# Shaping a minibinder against a staphylococcal regulator

The target is a Staphylococcal accessory regulator family protein, and the starting design is a 68-residue helical minibinder. The structures and binding effects described here, however plausible, are computed rather than measured.

Target sequence: MNNHFEMETEAIFFYESNRKRIISELKKQHGLKLNDILFLYHLKTTNSRRISLHKVKQSIDFSLMEIHKSLTALTEKNIIGKERSTEDERKVFITIDDEQAKNMQQLLDNFNQIQKDILQ

Starting design: DDDDEIAALLLNMSGRERRELKALVDRYDRALARLGRAGAVEEFKRFMGPDDAYGFVLFYAVYKRLYQ

The binder's first helix makes much of the contact. Its L9 sits among target L53, K57, L64 and I67, while its E5 and I6 meet target H68. From helix 4, binder F59 rests against target L64, M65 and H68. Around this largely hydrophobic center, binder D4, E5, E17 and D52 form salt bridges with target R84, K82, K57 and K69, respectively.

Each step makes substitutions in the working design, the best so far, and is compared with it. Substitutions always refer to the binder.

## 1. D2Q

D2, at the start of helix 1, grazes target H68 and K82. With D2Q, binding is expected to stay about level. The glutamine settles against target H68, and binder D1 pairs with target K82, but these contacts bring no clear gain and D2 stays.

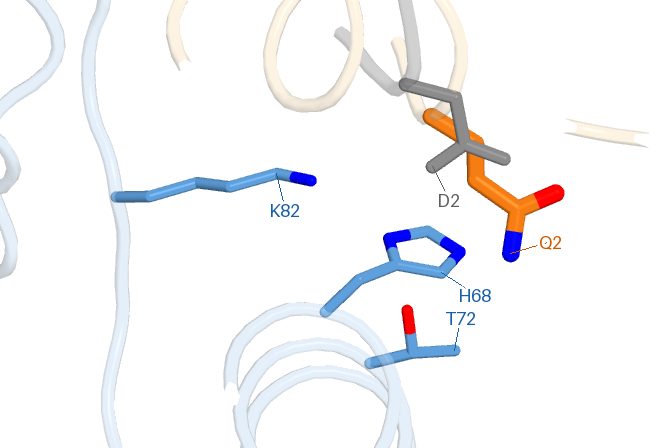
D2Q near target H68, T72 and K82, with the old side chain gray, the new one orange and target residues blue. Only one of the repeated predictions is pictured each time, with dashes for its possible hydrogen bonds; the discussion ignores those that don't recur across predictions.

## 2. E17W

E17, in helix 2, forms a salt bridge with target K57. E17W is expected to weaken binding greatly, and the variant cannot be placed reliably. Losing the charge pair, adding a bulky ring, or both could be responsible.

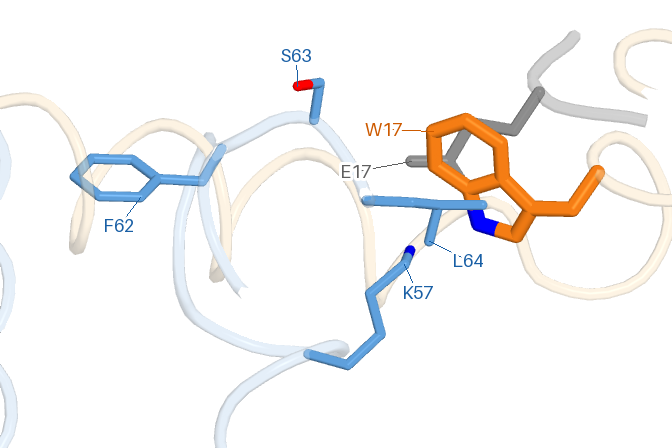
E17W overlaid on the earlier pose, beside target K57, F62 and L64.

## 3. A7I

A7, in helix 1, has no lasting contact with the target. If A7I is made, the binder is predicted to bind about equally well. Isoleucine finds no steady partner either, so its extra hydrophobic surface probably goes unused. A7 stays.

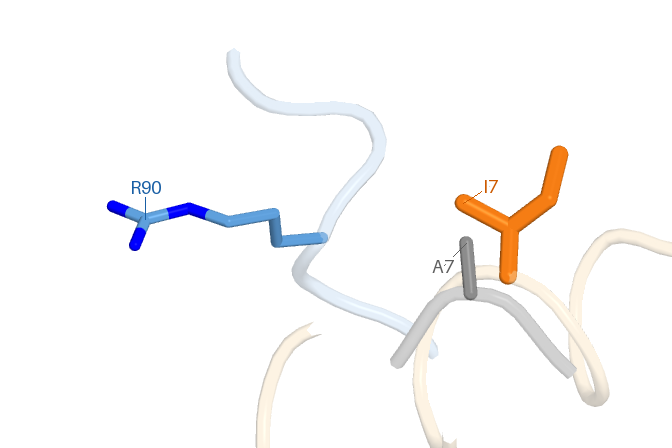
A7I shown with target R90.

## 4. D4N/L9E/E17T/D52L

Binder D4, E17 and D52 pair with target R84, K57 and K69, while binder L9 occupies the hydrophobic patch. The variant complex is predicted to hold together far less tightly, with no dependable structure. Removing three salt bridges and putting charge into the patch are both plausible causes.

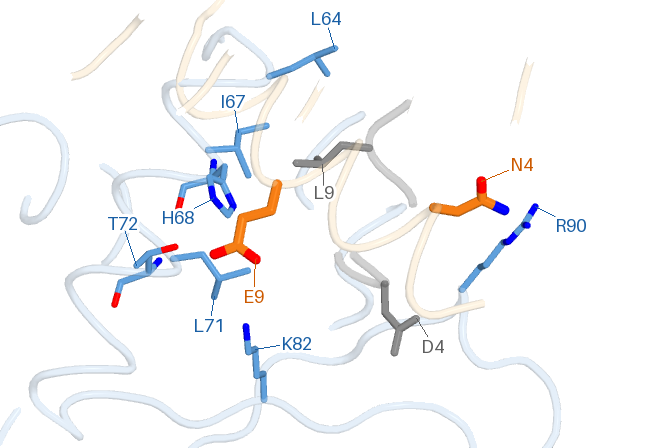
D4N and L9E overlaid on the earlier pose, with target L64, I67, H68 and R90.

## 5. D4Y/I6Y/A7E/L9S

Along helix 1, D4 meets target R84 and E89, I6 touches target H68, A7 is free, and L9 fills the patch. With these substitutions in place, predicted binding is much looser and the pose is uncertain. Small, polar serine may leave the patch uncovered, though the other changes could contribute.

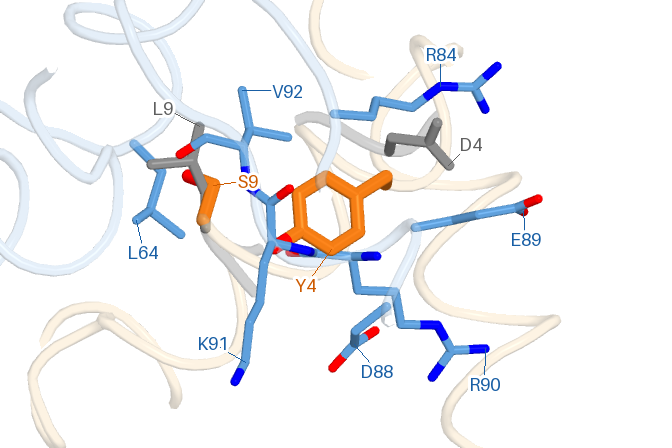
L9S and D4Y overlaid on the earlier pose, with target L64, R84 and E89.

## 6. E5T/N12F/S14T/D52N

Binder E5 contacts target H68, L71 and K82, and binder N12 lies against target H54. The binder's loop residue S14 brushes target K57, and its D52 pairs with target K69. For this variant, binding is expected to fall sharply. No trustworthy pose emerges to show why.

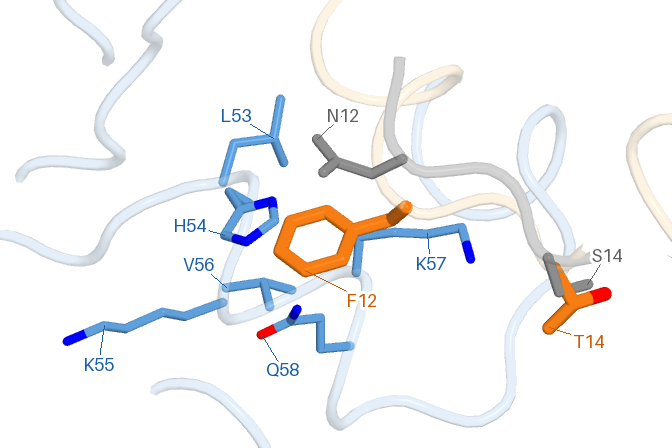
N12F and S14T overlaid on the earlier pose, near target L53, H54 and K57.

## 7. L9E

Here only L9 changes, in its seat among target L53, K57, L64 and I67. L9E is expected to weaken binding severely, leaving no reliable pose. Burying a carboxylate among nonpolar side chains likely costs too much, even with a lysine nearby. This substitution alone could account for step 4. The starting sequence remains the working design.

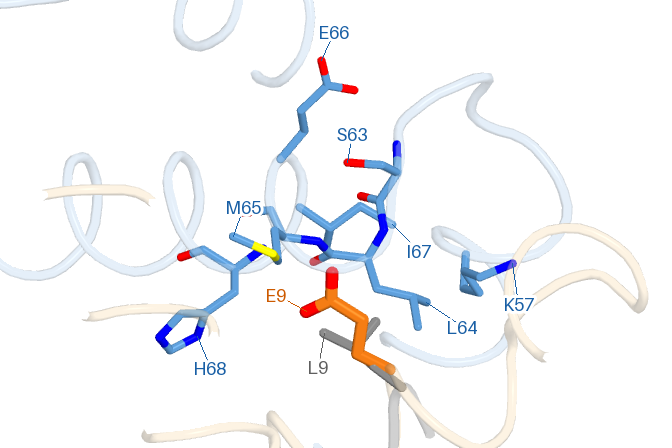
L9E overlaid on the earlier pose, among target K57, L64, I67 and H68.

## 8. G55V

G55, in helix 4, only just reaches target M65. If G55V is made, the binder is predicted to bind far better. Valine presses against target M65 and K69, probably filling space that glycine leaves empty. Replacing a flexible glycine may also steady the helix. G55V joins the working design.

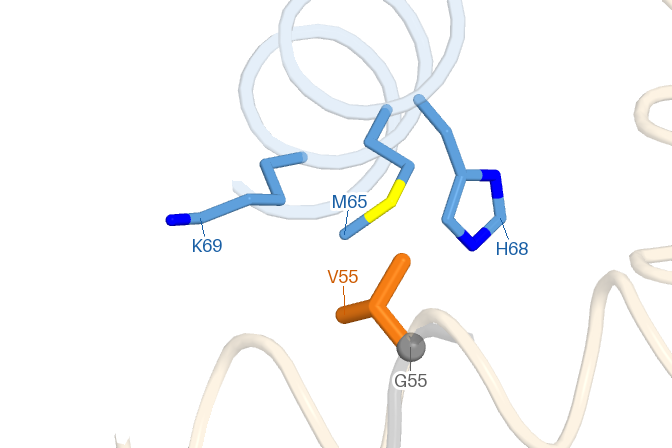
G55V beside target M65, H68 and K69.

## 9. D4E/N12Q/S14Y/F56V

Binder D4 pairs with target R84, and binder N12 now hydrogen-bonds to target H54 and makes a backbone hydrogen bond with target K57. Binder S14 skims that lysine, while binder F56 rests on target M65. The modelled complex is far weaker with these substitutions, and its geometry is unresolved. Lost aromatic packing or crowding at the loop might contribute, but neither is tested alone.

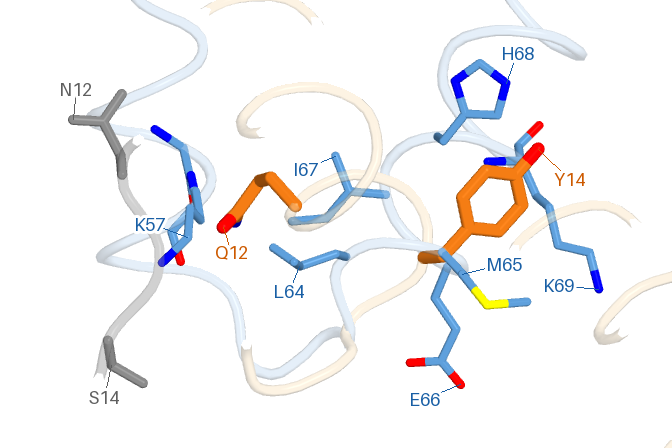
N12Q and S14Y overlaid on the earlier pose, with target K57, L64 and M65.

## 10. D4P/L21M/D52N/L58K

Binder D4 pairs with target R84 but sits near the like charge of target E89. Binder D52 contacts target M65 and K69, binder L58 grazes target H68, and L21 in helix 2 has no steady partner. Once these changes are made, the binder is predicted to bind more tightly, and all four are carried forward.

The new P4 still touches target R84, and the new N52 keeps target M65 while hydrogen-bonding to target K69. Binder M21 only brushes target L64, and binder K58 makes no lasting contact. Two salt bridges thus appear dispensable, although no single substitution can take the credit.

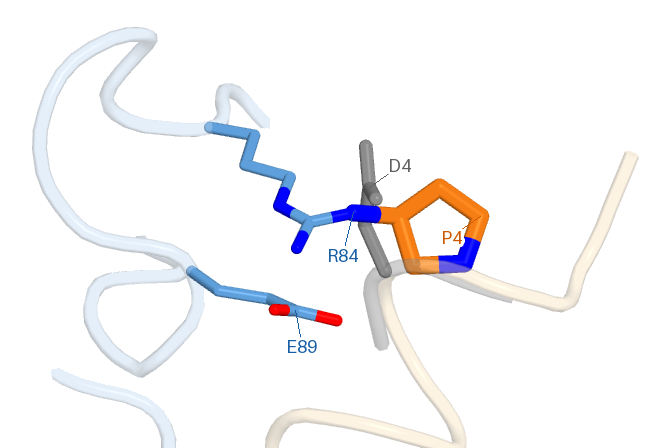
D4P beside target R84 and E89.

## 11. E5L/L9K/L11K/E17P

Binder E5 and E17 pair with target K82 and K57, binder L9 fills the patch, and binder L11 leans on target E89 and R90. Binding of this variant is expected to drop steeply, and no pose is convincing. Likely liabilities include a buried lysine, a proline in helix 2 and more positive charge facing a basic surface.

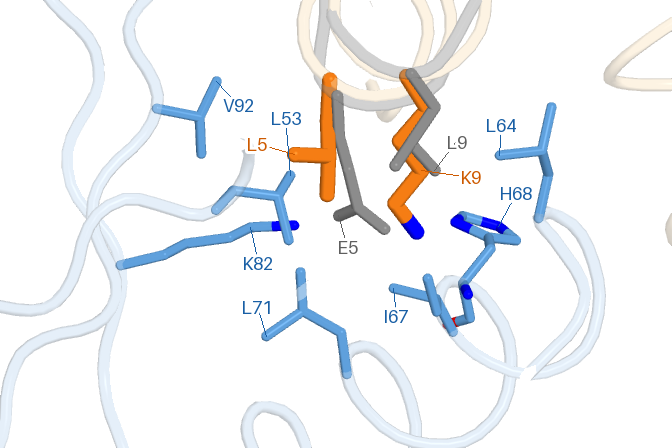
E5L and L9K overlaid on the earlier pose, with target L53, L64, I67 and K82.

## 12. L11A

L11, late in helix 1, lies against target E89 and R90. L11A is expected to leave binding about as it is. Alanine scarcely reaches target R90, suggesting that leucine's contact with these charged residues adds little. The working design keeps L11.

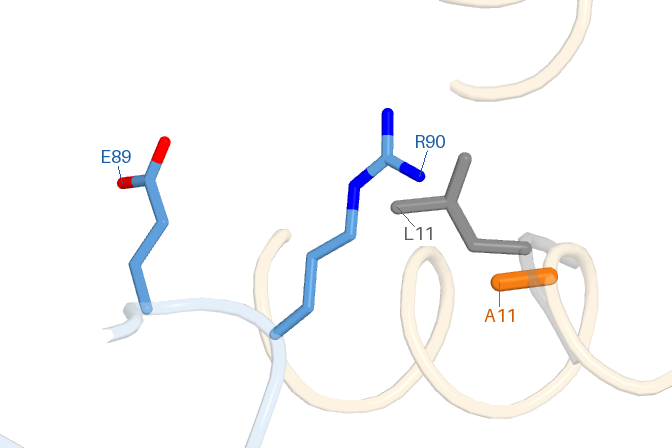
L11A beside target E89 and R90.

## 13. D2A/L11R/N52K/R65E

Binder D2 touches target H68, binder L11 meets target E89 and R90, and binder N52 engages target M65 and K69. Binder R65 grazes target E89. If all four are replaced, the binder is predicted to bind worse.

The new A2 and E65 make no steady contact. Binder R11 sits against target R90, and binder K52 loses the hydrogen bond to target K69. Repulsion between positive charges is a reasonable, though unisolated, explanation.

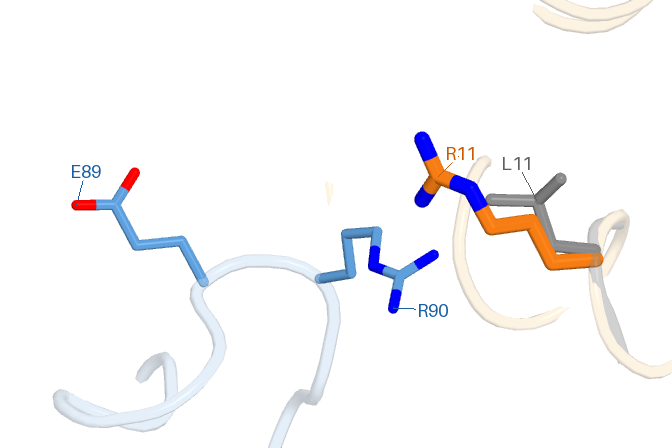
L11R beside target E89 and R90.

## 14. E5D/A7R/N12F/Y54D

Binder E5 contacts target H68, L71 and K82, and binder N12 contacts target H54 and K57. Binder A7 brushes target E89, while binder Y54 has no steady partner. The variant complex is computed to be about as tight as the working design's, and is not kept.

Binder D5 loses the hydrogen bond to target H68 but retains the other two partners, and binder L9 gains contact with that histidine. Binder F12 keeps the backbone bond with target K57, while binder R7 and D54 make little or no contact. This tolerance suggests that N12F alone does not explain step 6.

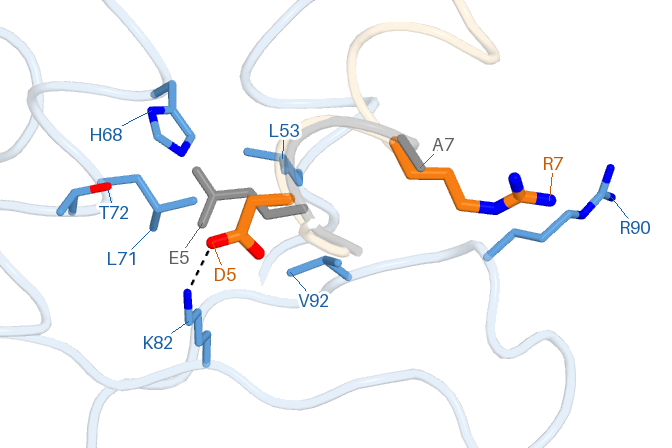
E5D and A7R with target H68, L71, K82 and R90.

## 15. L9K

Binder L9 nestles among target L53, L64 and I67. With L9K in place, the binder is predicted to bind far more loosely, with no credible pose. Both negative and positive charge now fare badly here, which points to a need for a nonpolar side chain.

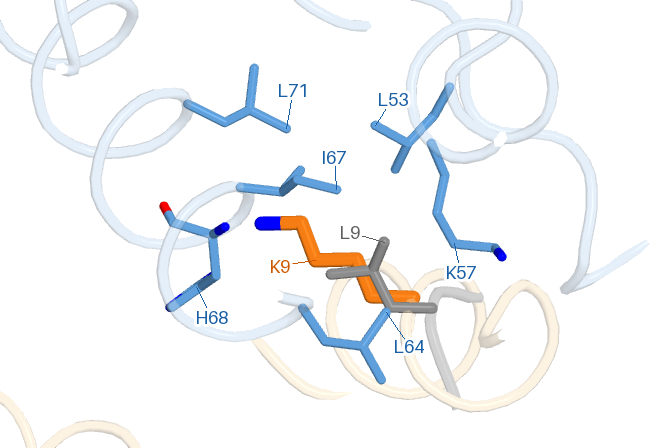
L9K overlaid on the earlier pose, among target L53, L64 and I67.

## 16. P4D/E5S/A7M/A38E

Binder P4 touches target R84, binder E5 meets target H68, L71 and K82, and binder A7 skims target E89. A38, in helix 3, makes no steady contact. Binding is expected to stay roughly level, so the working design stands.

Binder D4 regains its salt bridge with target R84, binder S5 and M7 make only glancing contacts, and binder E38 makes none that last. Either these positions are forgiving or gains and losses cancel.

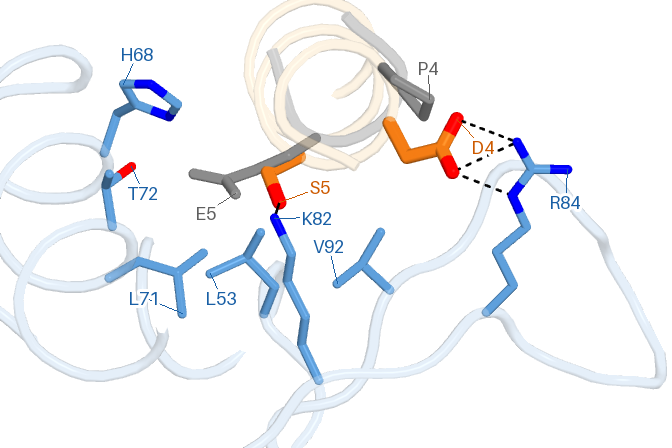
E5S and P4D with target H68, L71, K82 and R84.

## 17. I6S

I6, in helix 1, rests against target H68. I6S is expected to weaken binding. Binder S6 and D3 both hydrogen-bond to that histidine, while binder E5 stops doing so. Binder E5 and M48 also gain packing against target K82 and M65, respectively. The new contacts apparently cannot replace isoleucine's nonpolar contact with the histidine.

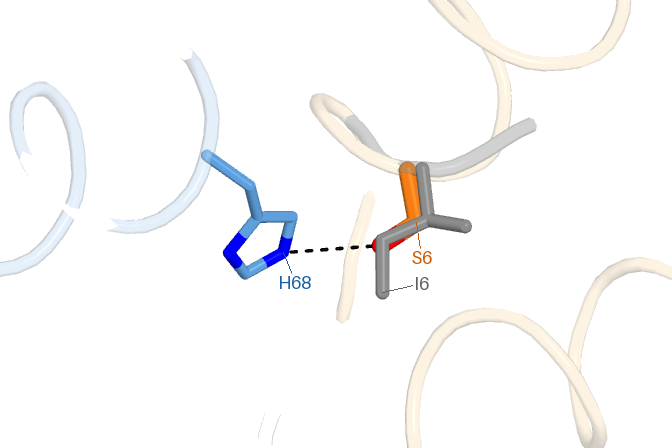
I6S beside target H68.

## 18. N52I

N52, in helix 4, touches target M65 and hydrogen-bonds to target K69. If N52I is made, predicted binding is worse. Isoleucine keeps the methionine contact but cannot accept the lysine's hydrogen bond, which is the likely cost. Binder D51 picks up a salt bridge with target K33 and contact with target K69, seemingly without making up the difference.

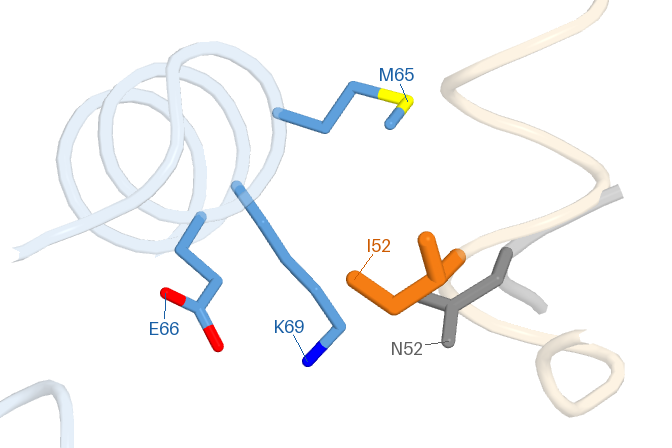
N52I beside target M65, E66 and K69.

## 19. E5T

Binder E5 hydrogen-bonds to target H68, touches target L71 and pairs with target K82. The E5T complex is predicted to be about as tight as before, and E5 stays. Threonine keeps the leucine contact and hydrogen-bonds to the lysine, so a negative charge seems optional here.

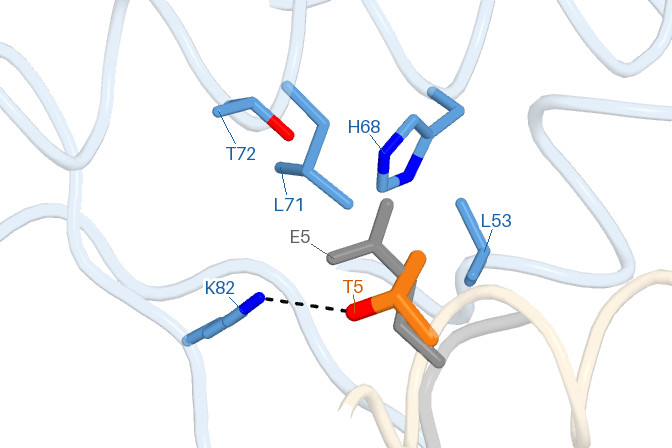
E5T among target H68, L71 and K82.

## The best design and what the target wants

The best design carries G55V from step 8 and D4P/L21M/D52N/L58K from step 10, and is predicted to bind far better than the start.

Final sequence: DDDPEIAALLLNMSGRERREMKALVDRYDRALARLGRAGAVEEFKRFMGPDNAYVFVKFYAVYKRLYQ

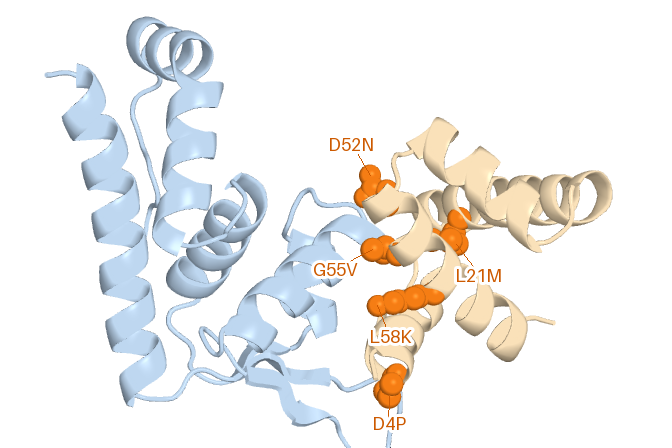
The final complex, with the target pale blue, the binder pale orange and side chains that differ from the start as orange spheres.

The predictions favor nonpolar cover for the target's hydrophobic center. Binder L9 serves target L53, L64 and I67, binder I6 covers target H68, and binder V55 fits against target M65 and K69. Binder M13, F56 and F59 extend this surface, though none is tested alone.

At the rim, they favor polar partners for the target's lysines: a hydrogen-bond acceptor such as binder N52 for target K69, and probably binder E17 for target K57. Binder positions 2, 4, 5, 7, 11 and 12 each tolerate some change, and more salt bridges do not necessarily mean tighter predicted binding.

The modelled results argue against either charge at binder position 9, serine at 6, tryptophan at 17 and a purely nonpolar side chain at 52. More tentatively, they discourage placing positive charge beside target K69 and R90.